A minibinder against a GRAM domain-containing protein from Saccharopolyspora

The target sequence: MTLELPNAVPAIDGEVVGSRRWANRTQHSARAVGGRLYLTNLRVVFCPHAVDAALAGEFWWAPLQDIAEVGKEKRNFRQIYGGGLRNRMKITLRDGTAELFVVNKLDHAIEEIRTTANLV

The starting binder, 71 residues long: DNYFERLLEAAEKKDKEGFAKILDEFAEYIVKDNKIIELNLAKYVIFEQTDDDEELEKIAEKFYKKLEELQ

Folding the sequences together gives this model.
Amino acid sequence: MTLELPNAVPAIDGEVVGSRRWANRTQHSARAVGGRLYLTNLRVVFCPHAVDAALAGEFWWAPLQDIAEVGKEKRNFRQIYGGGLRNRMKITLRDGTAELFVVNKLDHAIEEIRTTANLV
Amino acid sequence: DNYFERLLEAAEKKDKEGFAKILDEFAEYIVKDNKIIELNLAKYVIFEQTDDDEELEKIAEKFYKKLEELQ
Repeated sequence: MTLELPNAVPAIDGEVVGSRRWANRTQHSARAVGGRLYLTNLRVVFCPHAVDAALAGEFWWAPLQDIAEVGKEKRNFRQIYGGGLRNRMKITLRDGTAELFVVNKLDHAIEEIRTTANLV
Repeated sequence: DNYFERLLEAAEKKDKEGFAKILDEFAEYIVKDNKIIELNLAKYVIFEQTDDDEELEKIAEKFYKKLEELQ
């Protein structure tokens, strides 16, 4: 089956979705947004589920060339309601900002994105 | 109420049927009293039931569908 980004995400010529996984994005310390994390040949894209989008859950994406690092954020029990009960994937952009995602198979997810983004 | 602990226990025991039943009850509890904090806990606990991405997506979609139906 061919994976496609939702229509709400502006299209880019030549973009091909390589994988999709369920994820919770930490939107802030007390807000976890459920949705799908897509990895394409051009971007990492988070699309909130419609229910969470109706509750102010936001889309987020970054071009692969803007990614400086993909690693782990240790559990943070001060952020339980934002997803801090387990280690999270941390995507750090070249401008120093970072995003946090709860995903299963954390090491595999990290490696997949790092490889696609040509990180060492 | 101890829905979060019951769900964690069912996930640890690999009790798929029990987990699904408790999650439905939790969804009803969340919607009835607008339990936003508990909603965030439910989103987390789903990850504890399975490491399989296809199964995870199905469980999550079912949970969100239940929330939509109850509103």

Let's begin with the site. On the target, it comprised a strand surface around W22, edged by R20, R21 and R36, a helical patch at V51 and D52, and loops carrying Y81, L85, R86 and N104. The binder met it mainly with its third and fourth helices. Every structure and every change in binding here came from a computational model, and none was measured.

We start with E57D, which appeared highly detrimental to predicted binding. On the binder's fourth helix, E57 had formed salt bridges with target R20 and R36 while lying against R36. Aspartate, one carbon shorter, kept the bridges but lost that close fit, so reach may matter here as well as charge.

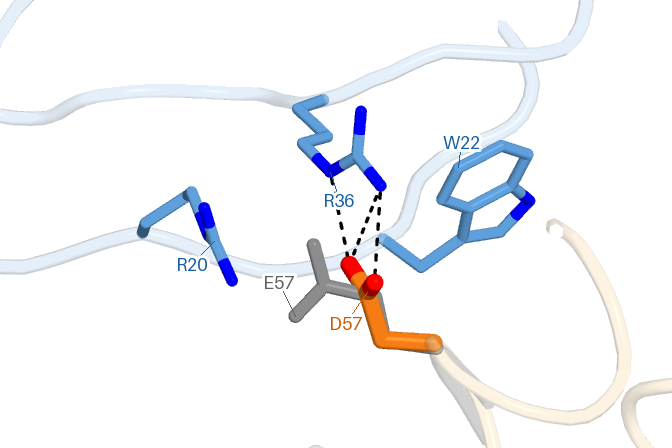
E57D beside target R20, W22 and R36, with the old side chain gray, the new one orange and target residues blue, as in all the close-ups. Throughout, dashed lines are the polar contacts of just the one model drawn; only those that persist from model to model count as bonds in the text.

The model said E61V with Y64L, on the same helix, greatly weakened the interface. E61 had paired with target R36 and hydrogen-bonded to H49. Y64 had rested against target W22, H49, V51 and D52, hydrogen-bonding to D52. Neither replacement could make those polar bonds, but the variant had no reliable placement, and we can't divide the blame.

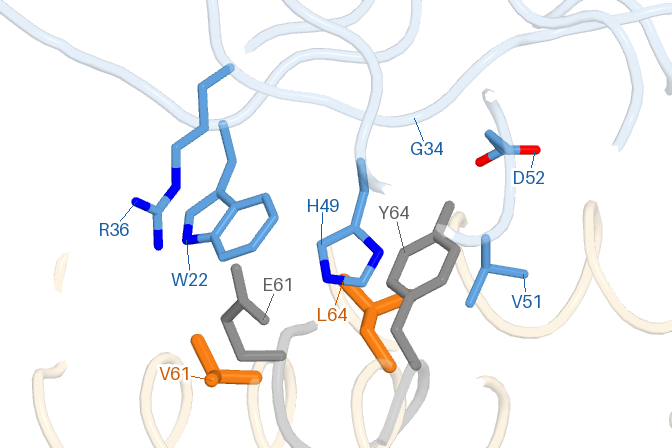
Y64L and E61V with target W22, G34, R36, H49, V51 and D52.

The binder with E68A was a stronger predicted hit than the starting design. Late in the fourth helix, E68 had leaned on target V51, which alanine only grazed. Removing a charge beside a hydrophobic side chain may have helped. Farther away, binder D53 traded its salt bridge with target R21 for close contact with it and a hydrogen bond to the W22 backbone. This became the best design so far, and later variants carried E68A.

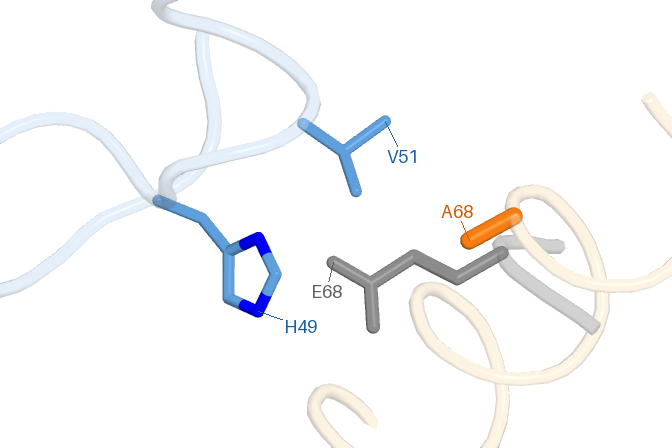
E68A with target H49 and V51.

L56I appeared to do severe harm to predicted binding. Both side chains touched target W22 from the fourth helix, but binder D53 lost its hydrogen bond to that residue's backbone. Isoleucine branches closer to the main chain than leucine, which perhaps disturbed the fit around the tryptophan.

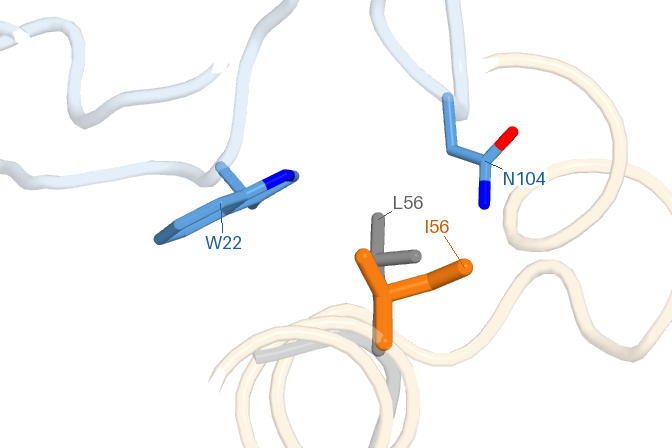
L56I with target W22 and N104.

According to the model, I37Q weakened the interface sharply. On the third helix, I37 had lain against target Y81. With glutamine the binder could not be positioned with confidence, suggesting that this aromatic ring prefers a nonpolar partner.

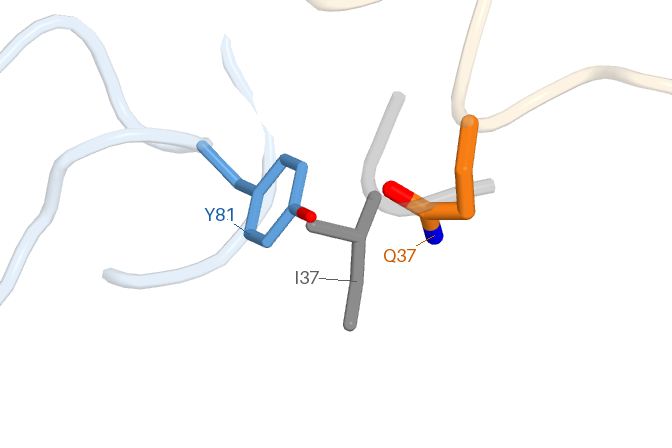
I37Q with target Y81.

Y64Q gave a far weaker predicted hit than the best design so far. In that design, the tyrosine also hydrogen-bonded to the backbone of target G34. Glutamine can make hydrogen bonds but has no broad ring to set against target W22 and H49, which may be why no dependable complex emerged.

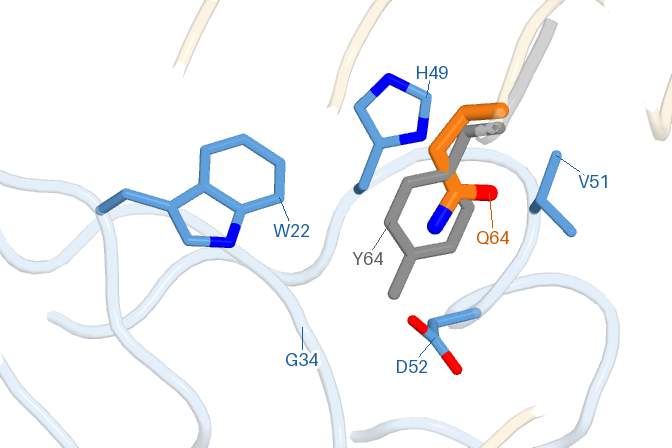
Y64Q with target W22, G34, H49, V51 and D52.

L41Y together with Y64R appeared very damaging to predicted binding. Binder L41 had joined I37 against target Y81, and tyrosine added bulk there. Arginine at 64 might in principle have paired with target D52, but the binding arrangement was uncertain, and neither substitution was isolated.

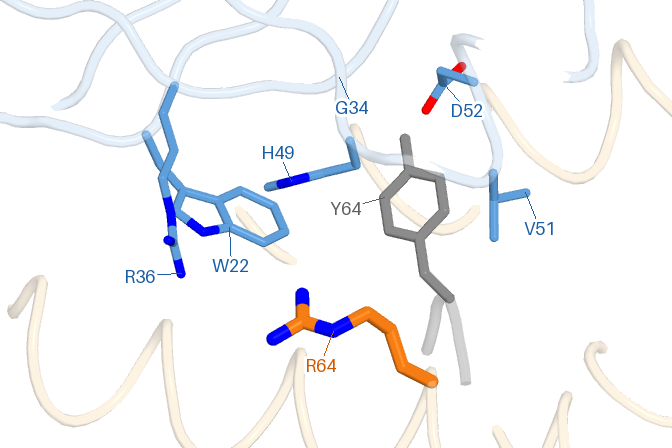
Y64R with target W22, G34, R36, H49, V51 and D52.

The model said K43T left the interface much weaker. From the third helix, K43 had hydrogen-bonded through its backbone to target N24, bonded to the A32 backbone and formed a salt bridge with target D52, despite the like charge of R31 nearby. Threonine is short and neutral, so it presumably could not supply that bridge, and its complex was unresolved.

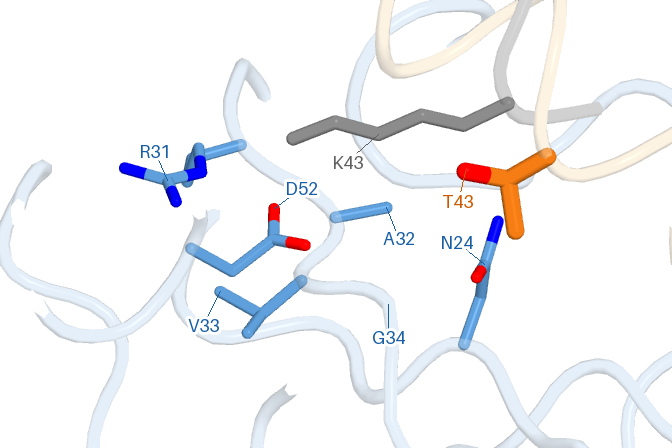
K43T with target N24, R31, A32, V33, G34 and D52.

The binder with D53Y was predicted to be a hit comparable to the best design so far. At the start of the fourth helix, tyrosine gave up the hydrogen bond to the target's W22 backbone. It bonded instead to R21 and the N104 backbone, and nestled against R21, N104 and K105. Gains and losses may have balanced, and the substitution was not kept.

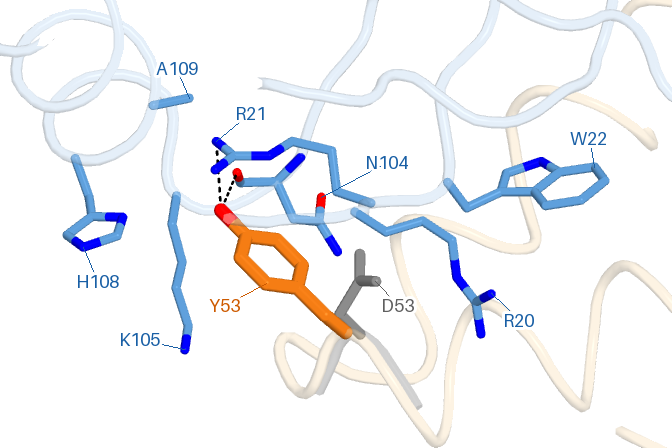
D53Y with target R20, R21, W22, N104, K105, H108 and A109.

F47I with D53E appeared detrimental to predicted binding. On the third helix, F47 had spanned target W22, A23, N24, V102 and V103. Isoleucine held the valines and made a backbone hydrogen bond to N104, but let go of the rest. E53 kept the aspartate's contacts, while binder Y64 lost its bond to target G34. The missing ring is a plausible cause, though the pair doesn't prove it.

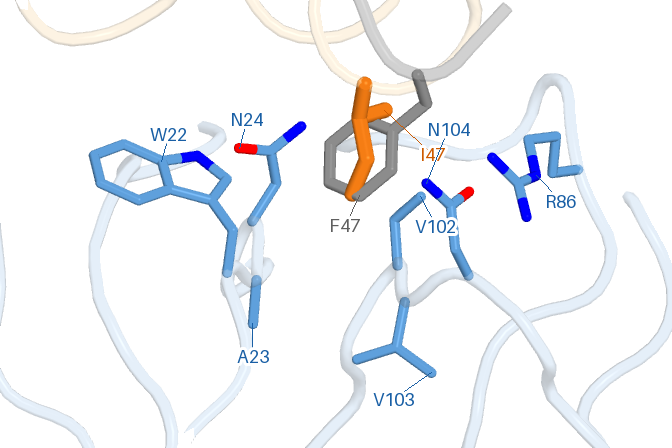
F47I with target W22, A23, N24, R86, V102, V103 and N104.

In the model, Y44P with Y64N weakened the interface drastically, leaving no trustworthy structure. Binder Y44 had lain against target L85 and R86. Proline tends to disrupt a helix, here the third, and asparagine removed the ring at 64, so either could have been responsible.

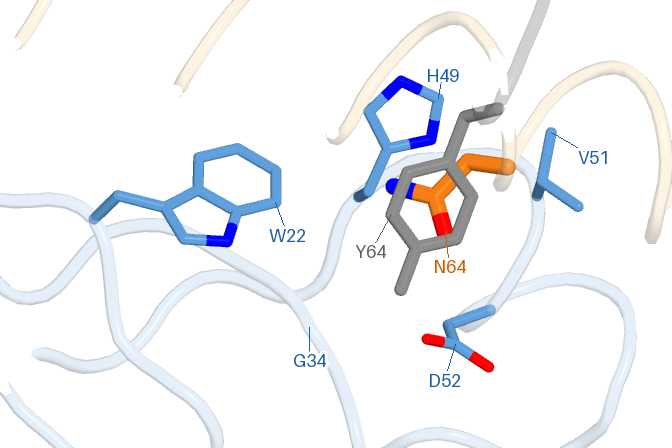
Y64N, laid onto the earlier design's pose, with target W22, G34, H49, V51 and D52.

K43N made a much weaker predicted hit than the best design so far, with no settled position on the target. Like threonine, asparagine lacks lysine's length and charge. Both results fit the idea that reaching target D52 with a positive group outweighs the repulsion from R31.

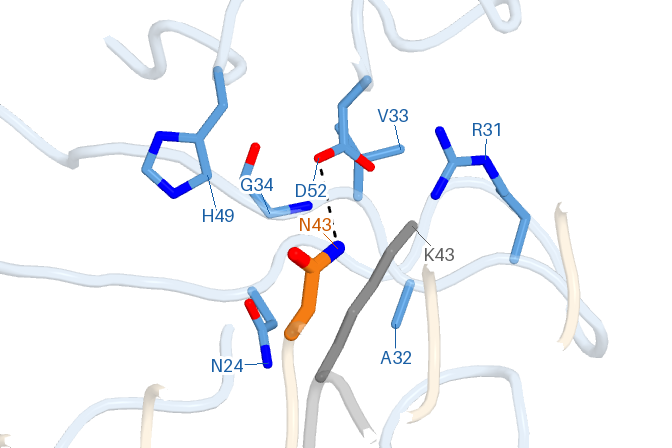
K43N with target N24, R31, A32, V33, G34, H49 and D52.

E48Y with E57Q appeared strongly detrimental to predicted binding. Binder E48, on the third helix, had formed a salt bridge with target R86, as E57 had with R20 and R36. Removing both negative charges may explain why the model could not place the binder, but we can't tell which mattered more.

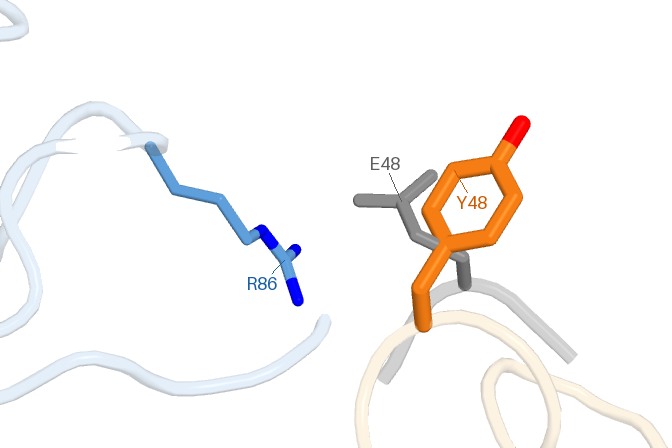
E48Y with target R86.

The model said A60G weakened the interface greatly, and it offered no convincing complex. The alanine's methyl group had sat against target W22. Glycine removes that group and makes a helix more flexible, and either effect could have unsettled the fourth helix.

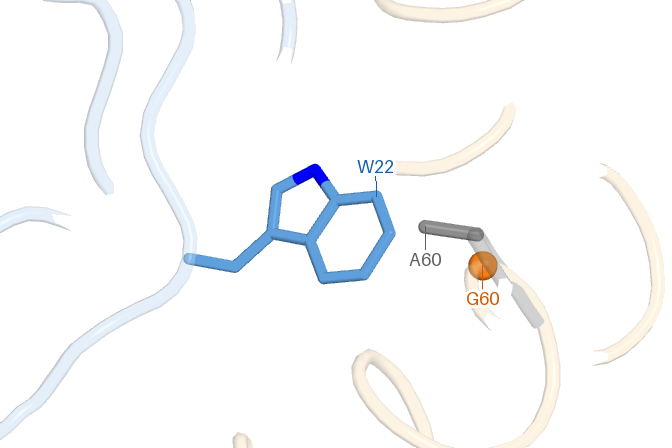
A60G with target W22.

The binder with Y44E and Q71M was a stronger predicted hit than the best design so far. Where tyrosine had rested on target L85 and R86, glutamate fitted against G83 and L85 and hydrogen-bonded to the backbones of L85 and R86. A carboxylate suits a loop's exposed amide groups. Binder F4 also gained contact with target I80. At the binder's tip, Q71 had made no lasting contact, and methionine just brushed target L55. The contacts point toward E44, but neither substitution was tested alone. Both were carried forward.

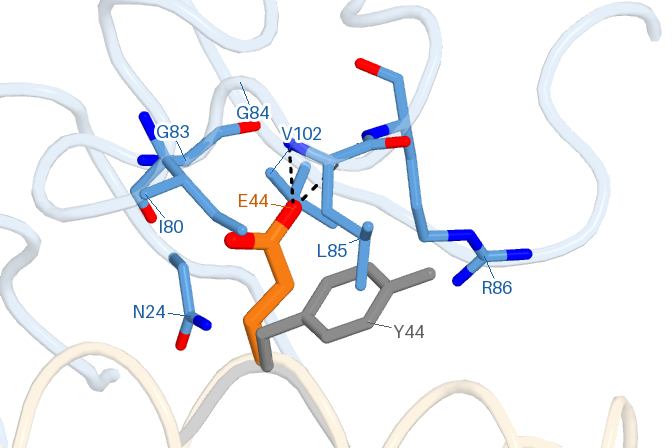
Y44E with target N24, I80, G83, G84, L85, R86 and V102.

E28K appeared highly detrimental to predicted binding, with no reliable docking. Binder E28 sat on the second helix and had no consistent contact with the target, so the contacts don't explain this result.

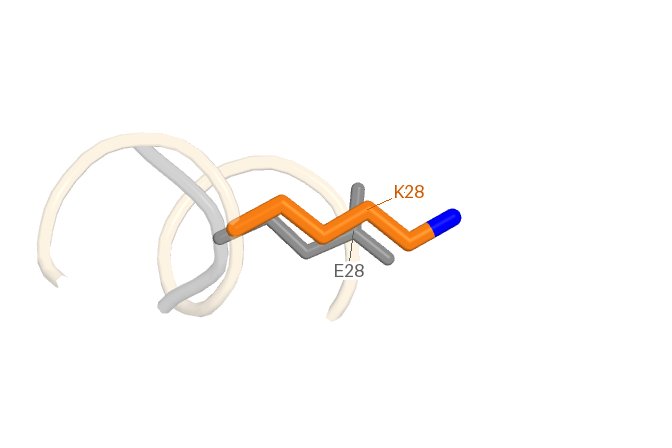
E28K laid onto the earlier design's pose, with no target residue close enough to be drawn.

That left the binder carrying Y44E, E68A and Q71M as the best overall, with a confidently modelled interface and a predicted ranking far above the starting design.

Its sequence: DNYFERLLEAAEKKDKEGFAKILDEFAEYIVKDNKIIELNLAKEVIFEQTDDDEELEKIAEKFYKKLAELM

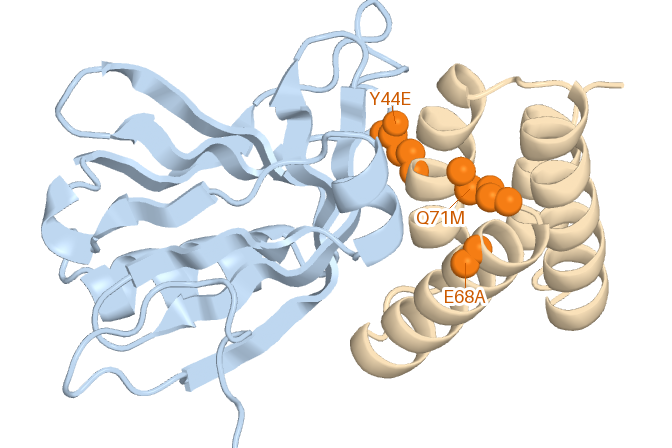
The whole final complex, with the target pale blue, the binder pale orange and the side chains that differ from the start as orange spheres.

So what does this target want? The predictions favor a close hydrophobic fit around target W22, from leucine at binder position 56, alanine at 60 and probably phenylalanine at 47. They favor tyrosine at 64, offering both a ring and hydrogen bonds to target G34 and D52. Against target Y81 they favor nonpolar side chains, isoleucine at 37 and, less certainly, leucine at 41.

They also favor long, well-placed charges: binder K43 for target D52, and binder E57 for target R20 and R36. Binder E48 and E61 paired with target R86 and R36, though neither was changed alone. The predicted gains came from alanine at 68, and from glutamate at 44, against the target's loop backbone, together with methionine at 71. Position 53 had some freedom, accepting tyrosine.

What they disfavor is shortening the side chain at 43 or 57, isoleucine at 56, glycine at 60, glutamine at 37 and giving up the tyrosine at 64. They also disfavor lysine at 28, a reminder that a position away from the interface is not necessarily free to change.